Researcher: The target is a predicted transcriptional regulator from Chitinophaga terrae: MVLRPTNGELEILQVLWQYGPSTVRFINDKLNEAKQVVYTSTLKLMQLMAEKGMLEKDESGMKHIYTACLDETATKSYLLNCFVNTTFNGSAGKLILQLLADKNTAKEELEMVKDMLGKLDGFK

The starting nanobody is: EVQLVESGGGLVQAGGSLRLSCVASGITFSLHLMAWYRQPPGNERDWVATIGRRGTTYADSVKGRFTVSRDNAKNTLYLQMNSLEPEDTATYYCWDSPSDIWGQGTLVTVSS

Computed backbone of the complex, before any changes:
């Protein structure tokens, strides 16, 4: 029922969850925007993901098309809960505070959270 | 040879519903991998939903509000859109994977 993707598998799933059914070439090109990824590595991994039931492969046309079988929301919720439980002792609040204190967090995101907290405290 | 024609678009108020149709000619698509995409004004084409042999999948932004289905007897793909929001305003396209053919699109405008 619940398949836990590796980091590499999750990267592929995120492209499919954003762009929909895709070729290996398209996926590999998107991955290469962030880091160097060899085409044959992407091909092999996607074939293995299809064997595991994470992806469905459509061979009926000239191009082989892959689609995600895992639901994005359910998968991300599962992974998030696992991470919160193992790393933050079940406290999502501690995770949120850690992220907000991180210098890599975008300023727009910090301002959005400050606005939301302000609405809760000052506007009842 | 293969043509896909979308219809059912129009103007609707937020919270409303529409059902889009995509009628195929020149091919029977009963088990085809097919998808709906949309292109908001001034933006890139976004994936919306896929229907294939194993079932359906949806982009997070539409999950729970949109349902893709097909009627094999009528050779028609449907997109039922409920609880529409202004952010759903776009031209909607259907796509057939085996033929790699797109329709010309149907415009959906959701007013607030």
């Amino acid at each position: 029922m619940v398949l836990r993707p590796t980091n590499g598998e999750l990267e592929i799933l995120q492209v499919l969850w954003q762009y929909g059914p895709s070729t290996v070439r398209f996926i590999n090109d998107k991955l290469n925007e962030a880091k160097q990824v060899v085409y044959t590595s992407t091909l092999k991994l996607m074939q293995l993901m299809a064997e595991k039931g994470m992806l469905e492969k459509d061979e009926s046309g000239m191009k082989h098309i892959y689609t995600a079988c895992l639901d994005e929301t359910a998968t991300k919720s599962y992974l998030l809960n696992c991470f919160v439980n193992t790393t933050f002792n079940g406290s999502a609040g501690k995770l949120i505070l850690q992220l907000l204190a991180d210098k890599n967090t975008a300023k727009e995101e910090l301002e959005m959270v400050k606005d939301m907290l302000g609405k809760l405290d000052g506007f009842k | 040879e293969v043509q896909l024609v979308e219809s059912g678009g129009g103007l609707v108020q937020a919270g409303g519903s529409l059902r889009l149709s995509c009628v195929a000619s020149g091919i029977t698509f009963s088990l085809h991998l097919m998808a709906w995409y949309r292109q908001p004004p001034g933006n890139e084409r976004d994936w919306v939903a896929t229907i294939g042999r194993r079932g359906t999948t949806y982009a997070d932004s539409v999950k729970g509000r949109f349902t893709v289905s097909r009627d094999n007897a009528k050779n028609t793909l449907y997109l039922q859109m409920n609880s529409l929001e202004p952010e759903d305003t776009a031209t909607y396209y259907c796509w057939d994977s085996p033929s790699d053919i797109w329709g010309q699109g149907t415009l959906v405008t959701v007013s607030s």

Where does it sit?

Modeller: It covers the target's P21 loop and the strands bearing E56, D58 and I65, reaching to T73. Numbering runs sequentially along each chain, without an antibody scheme. All structures and outcomes here are computed, not measured.

Researcher: What happens with A35I and T50E in the binder?

Modeller: A35 in CDR1 grazes target P21, and T50 in CDR2 rests against it. The calculation strongly disfavors this mutant. No reliable pose emerges; added bulk or charge may suit the nonpolar proline ring poorly.

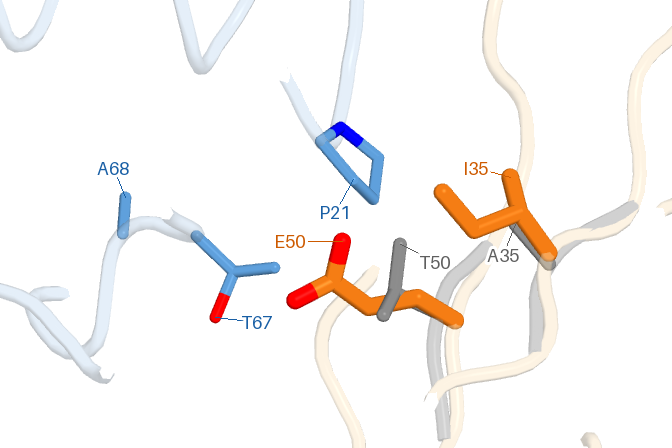
T50E and A35I overlaid on the earlier pose, with old side chains gray, new ones orange, and target P21, T67 and A68 blue. Throughout, dashed lines are the polar contacts of just the one model drawn; the discussion ignores those that don't recur across predictions.

Researcher: And G52Y with W95I?

Modeller: G52 in CDR2 brushes target E56, while W95 in CDR3 lies against target P21 and I65. The modelled interface deteriorates sharply, leaving the placement uncertain. Tyrosine may not fit, or isoleucine may cover too little of that hydrophobic patch.

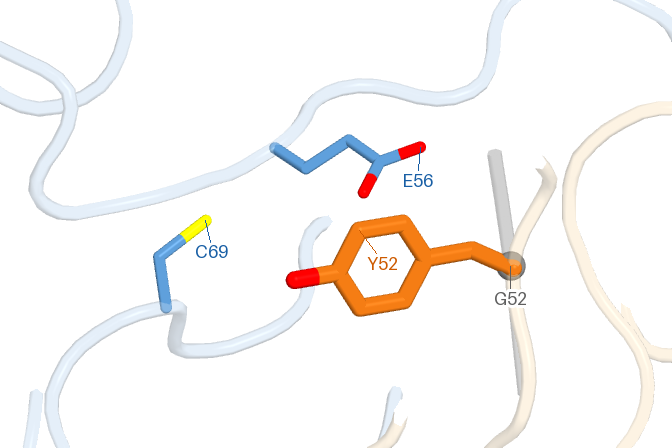
G52Y overlaid on the earlier pose, near target E56 and C69.

Researcher: What about L33V and R54K?

Modeller: L33 in CDR1 touches target D58 and I65. R54 in CDR2 meets target E56 and C69 and hydrogen-bonds to the G53 backbone. This mutant is inferior by the score. V33 and K54 gain backbone hydrogen bonds to target D58 and E56 respectively, and binder T50 reaches target T67. Losing position 33's contact with I65 and the bond to G53 may outweigh that.

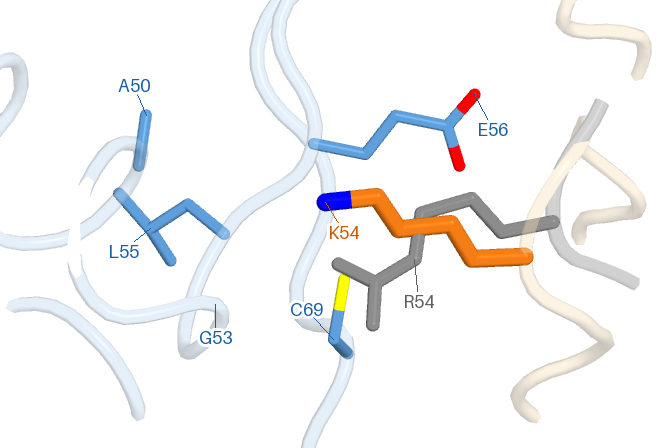
R54K beside target G53, E56 and C69.

Researcher: How do S97R and P98A fare in CDR3?

Modeller: S97 hydrogen-bonds to target D58, and P98 leans on target S60. The pair is computed to be highly unfavorable, with no dependable pose. Arginine could complement D58's charge but may be too long here.

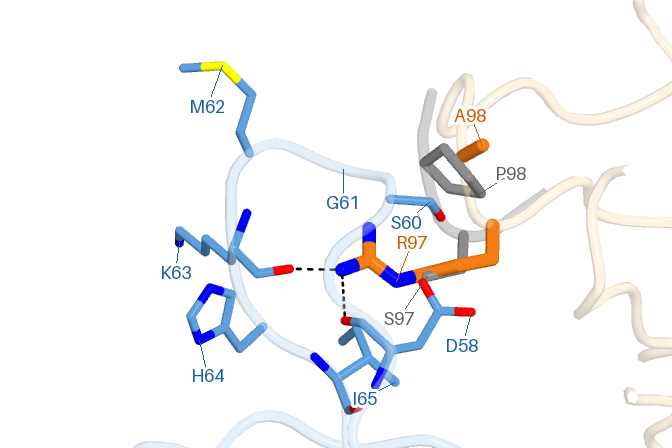
S97R and P98A near target D58, S60 and I65.

Researcher: Suppose L33Y comes with W95M?

Modeller: Both original residues touch target I65, with L33 also meeting D58 and W95 meeting P21. The mutant is far inferior by the score and cannot be placed confidently. Tyrosine may crowd the strands, and flexible methionine may poorly replace a broad ring.

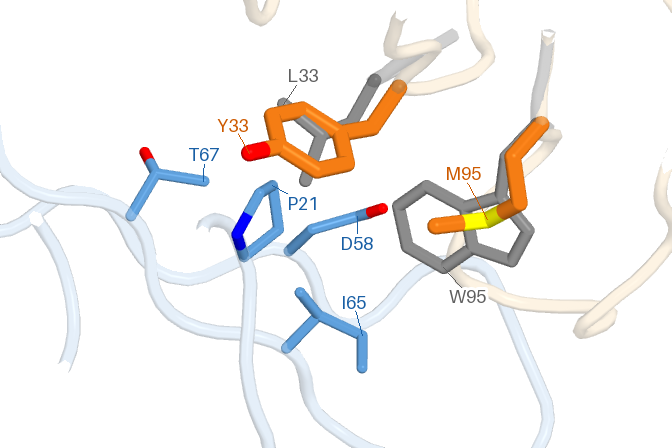
L33Y and W95M overlaid on the earlier pose, with target P21, D58 and I65.

Researcher: And R54W plus S97Y?

Modeller: R54 bonds to the target's G53 backbone, and S97 to its D58. These substitutions are heavily disfavored by the calculation. Without a trustworthy pose, crowding by the aromatic rings is only a guess.

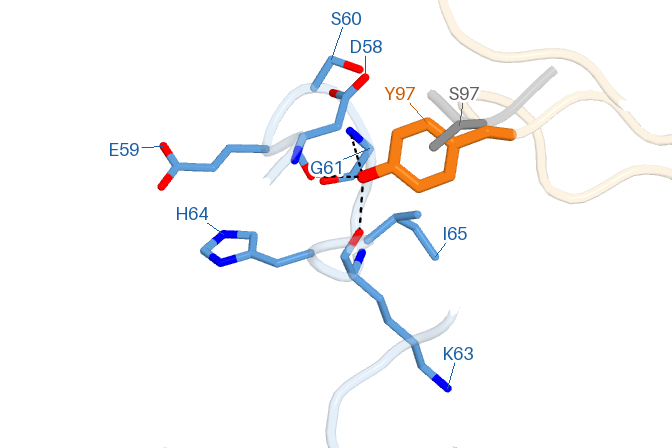
S97Y near target D58, S60 and I65.

Researcher: What do L33M and T57N do?

Modeller: L33 sits against target D58 and I65, while T57 in CDR2 hardly reaches target A68. The modelled interface improves, and this mutant replaces the start as the working design. M33 keeps leucine's contacts, adds target P21, E56 and T67, and makes a backbone hydrogen bond to D58. N57 hydrogen-bonds to the target backbone at A68 and L70. Binder T50 also gains T67, and R54 a backbone bond to E56. Unbranched methionine plausibly molds to the surface while asparagine's amide satisfies exposed backbone, but their contributions cannot be separated.

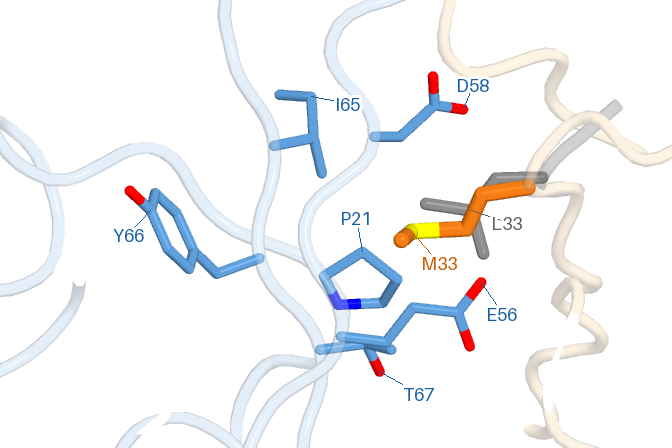
L33M among target P21, E56, D58, I65 and T67.

Researcher: From there, T50D and D100P?

Modeller: T50 contacts target P21 and T67, and D100 in CDR3 forms a salt bridge with target K63. The result is computed to be very unfavorable, and no clear pose remains. Possible causes are charge buried beside P21, the lost bridge, or proline constraining the loop.

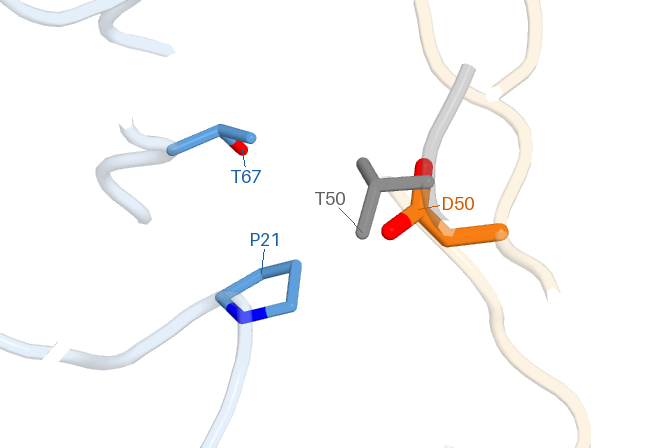
T50D beside target P21 and T67.

Researcher: How about A35Y with R53G?

Modeller: A35 now rests on target P21, and R53 in CDR2 makes a backbone hydrogen bond to target E56. The calculation disfavors the pair. Glycine keeps that bond, and Y35 touches target P21 and I65 and bonds to D58. However, binder M33 loses those same interactions, suggesting that tyrosine displaces it. Binder D60 also nears the like-charged target D71.

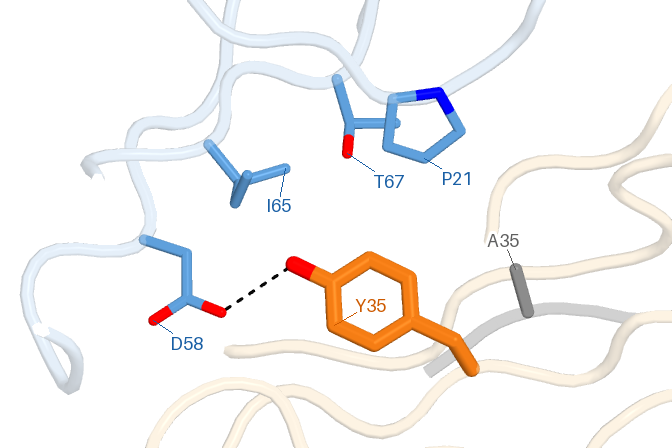
A35Y with target P21, D58, I65 and T67.

Researcher: And phenylalanine at two positions, N57F and D100F?

Modeller: N57 bonds to the target backbone at A68 and L70, and D100 pairs with target K63. The modelled interface deteriorates severely, with no credible placement. Phenylalanine's side chain can supply neither polar interaction, which may explain it.

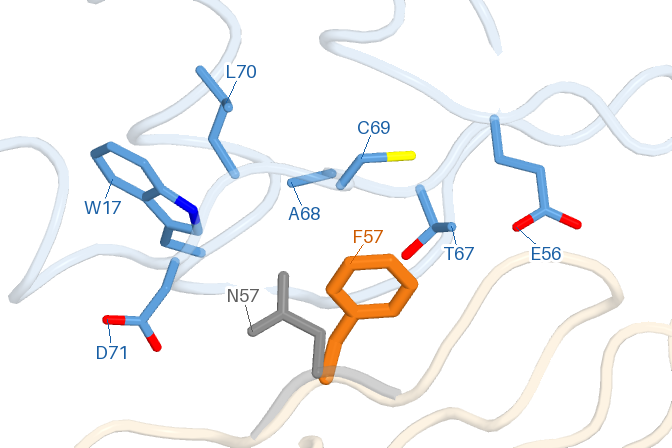
N57F overlaid on the earlier pose, near target A68, C69 and L70.

Researcher: What of N57S with S97F?

Modeller: These replace the amide bonded to target A68 and L70 and the hydroxyl bonded to target D58. By the score, this mutant is greatly inferior. Its pose is unresolved; serine may fall short of the backbone, and phenylalanine may crowd D58.

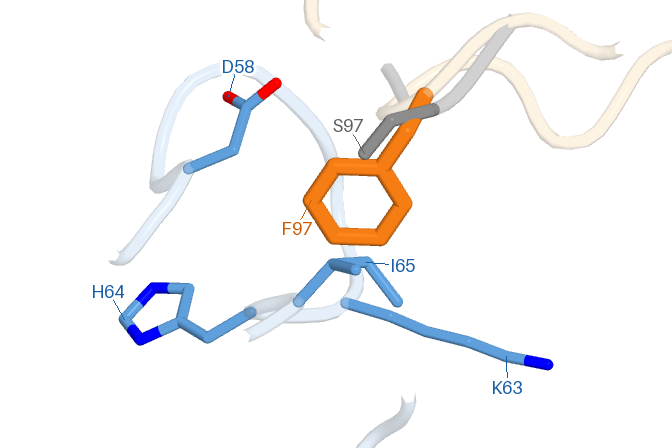
S97F overlaid on the earlier pose, beside target D58 and I65.

Researcher: R54M together with W95Y?

Modeller: R54 lies along target E56, and W95 covers target P21 and I65. The calculation strongly disfavors this combination and yields no convincing pose. Even tyrosine may be too small to replace tryptophan, though R54M could contribute.

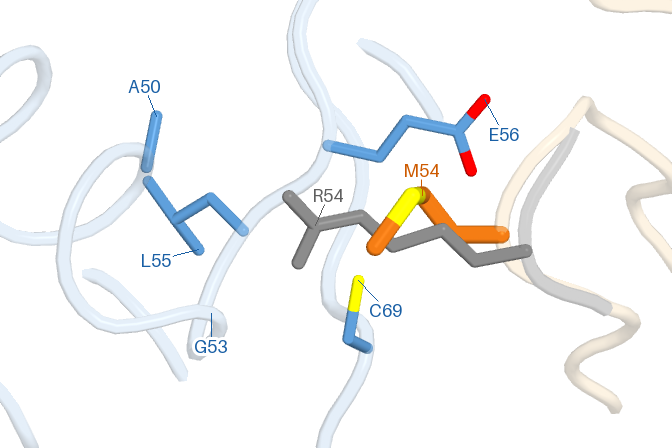
R54M overlaid on the earlier pose, near target E56 and C69.

Researcher: What happens with G52L and R54K?

Modeller: G52 skims target E56, which R54 both touches and holds through a backbone bond. The pair is computed to be highly unfavorable. L52 meets target E56 and T67, but K54 has no lasting contact. Binder M33 and R53 lose interactions with E56, and T50 with T67. Leucine may wedge CDR2 away from the strand.

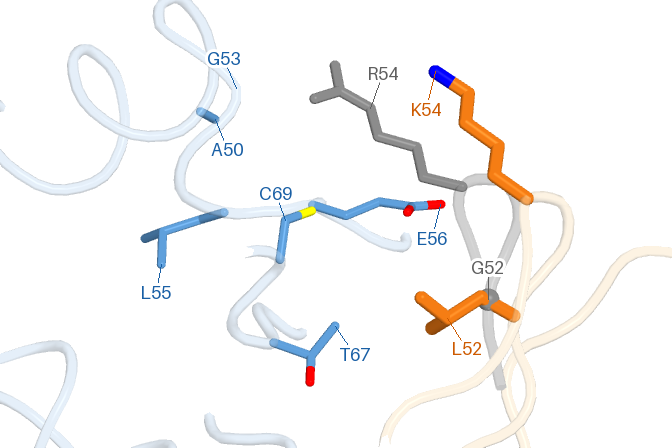
G52L and R54K near target E56, T67 and C69.

Researcher: And R53Q with S97R?

Modeller: R53 has its backbone bond to target E56, and S97 its bond to target D58. The modelled interface deteriorates greatly, leaving no reliable pose. Since even glycine keeps the bond at 53, arginine's bulk at 97 seems the likelier cause.

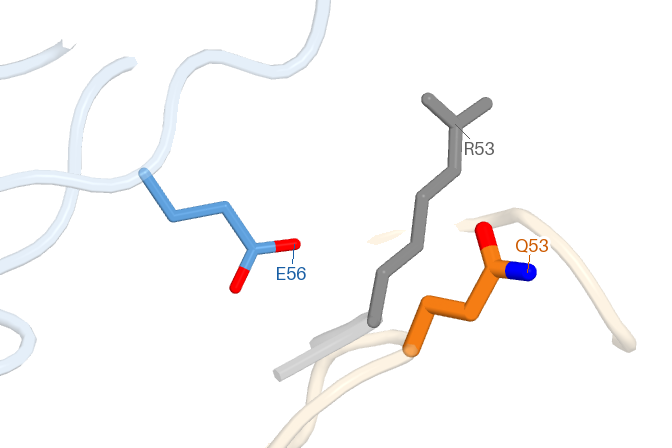
R53Q overlaid on the earlier pose, beside target E56.

Researcher: What about L31G and P98R?

Modeller: L31 in CDR1 has no consistent target contact, and P98 touches target S60. This mutant is favored by the calculation and becomes the working design. G31 remains unengaged, R98 still meets S60, and binder D60 settles against target E72. The contacts do not clearly explain the gain or show which substitution matters.

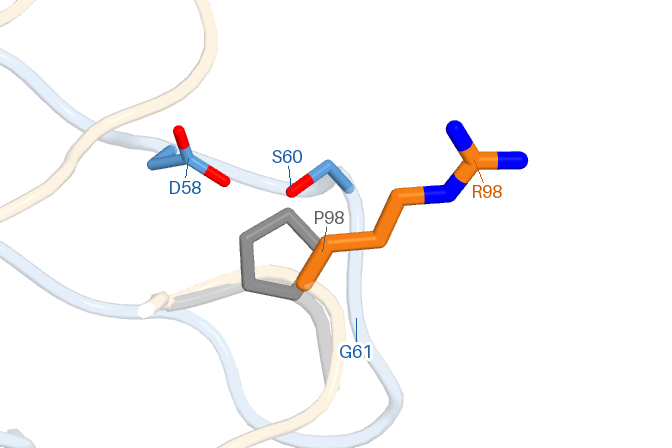
P98R near target D58, S60 and G61.

Researcher: And R54L with S97G?

Modeller: R54 contacts target E56 and C69, while S97 bonds to target D58. The score is essentially unchanged, so the working design stays. L54 retains the E56 contact and backbone bond but loses C69, and G97 merely grazes target I65. Apparently neither arginine's charge nor serine's bond is essential, unless the substitutions offset each other.

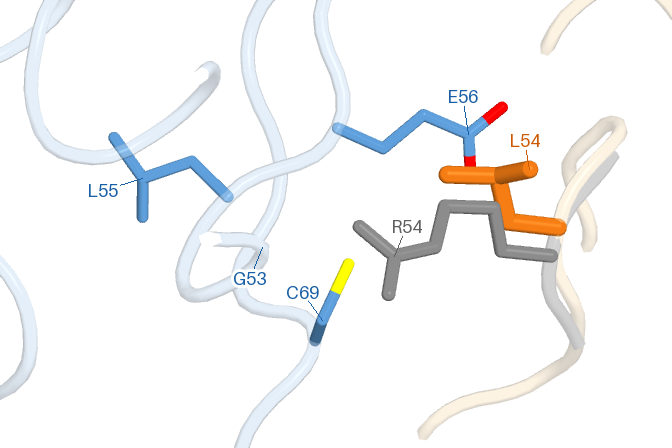
R54L beside target G53, E56 and C69.

Researcher: Which design comes out best overall?

Modeller: The one carrying L31G, L33M, T57N and P98R. It is far superior to the start by the score, with a moderately confident predicted interface: EVQLVESGGGLVQAGGSLRLSCVASGITFSGHMMAWYRQPPGNERDWVATIGRRGTNYADSVKGRFTVSRDNAKNTLYLQMNSLEPEDTATYYCWDSRSDIWGQGTLVTVSS

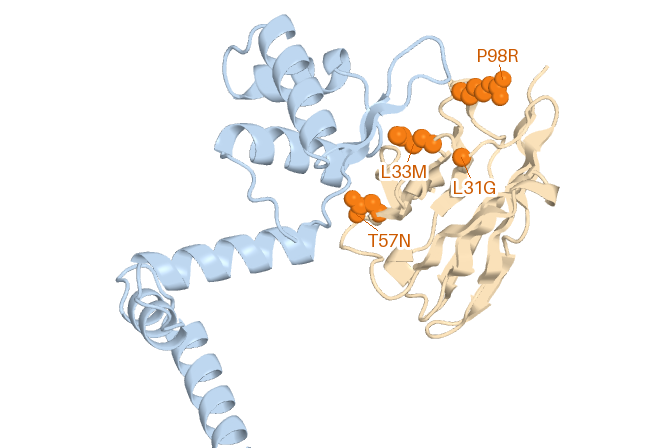
The final complex, with the target pale blue, the binder pale orange and the substituted side chains as orange spheres.

Researcher: So what does this target want from a binder?

Modeller: The predictions favor nonpolar cover over target P21 and I65, from flexible M33 and broad W95, with framework W47 against target W17 and Y19 to P21. Around that they favor polar links: binder 53 and 54 through backbone bonds to target E56, N57's amide to the A68 and L70 backbone, and framework Y37, D60 and K63 to target Y19, T73 and D71 respectively.

They also favor keeping binder positions 35, 52 and 97 small and 50 uncharged. Bulk at those small positions, an acid at 50, and replacing W95 or D100 all appear in disfavored mutants and look best avoided, although each comes with a second substitution that may share the blame.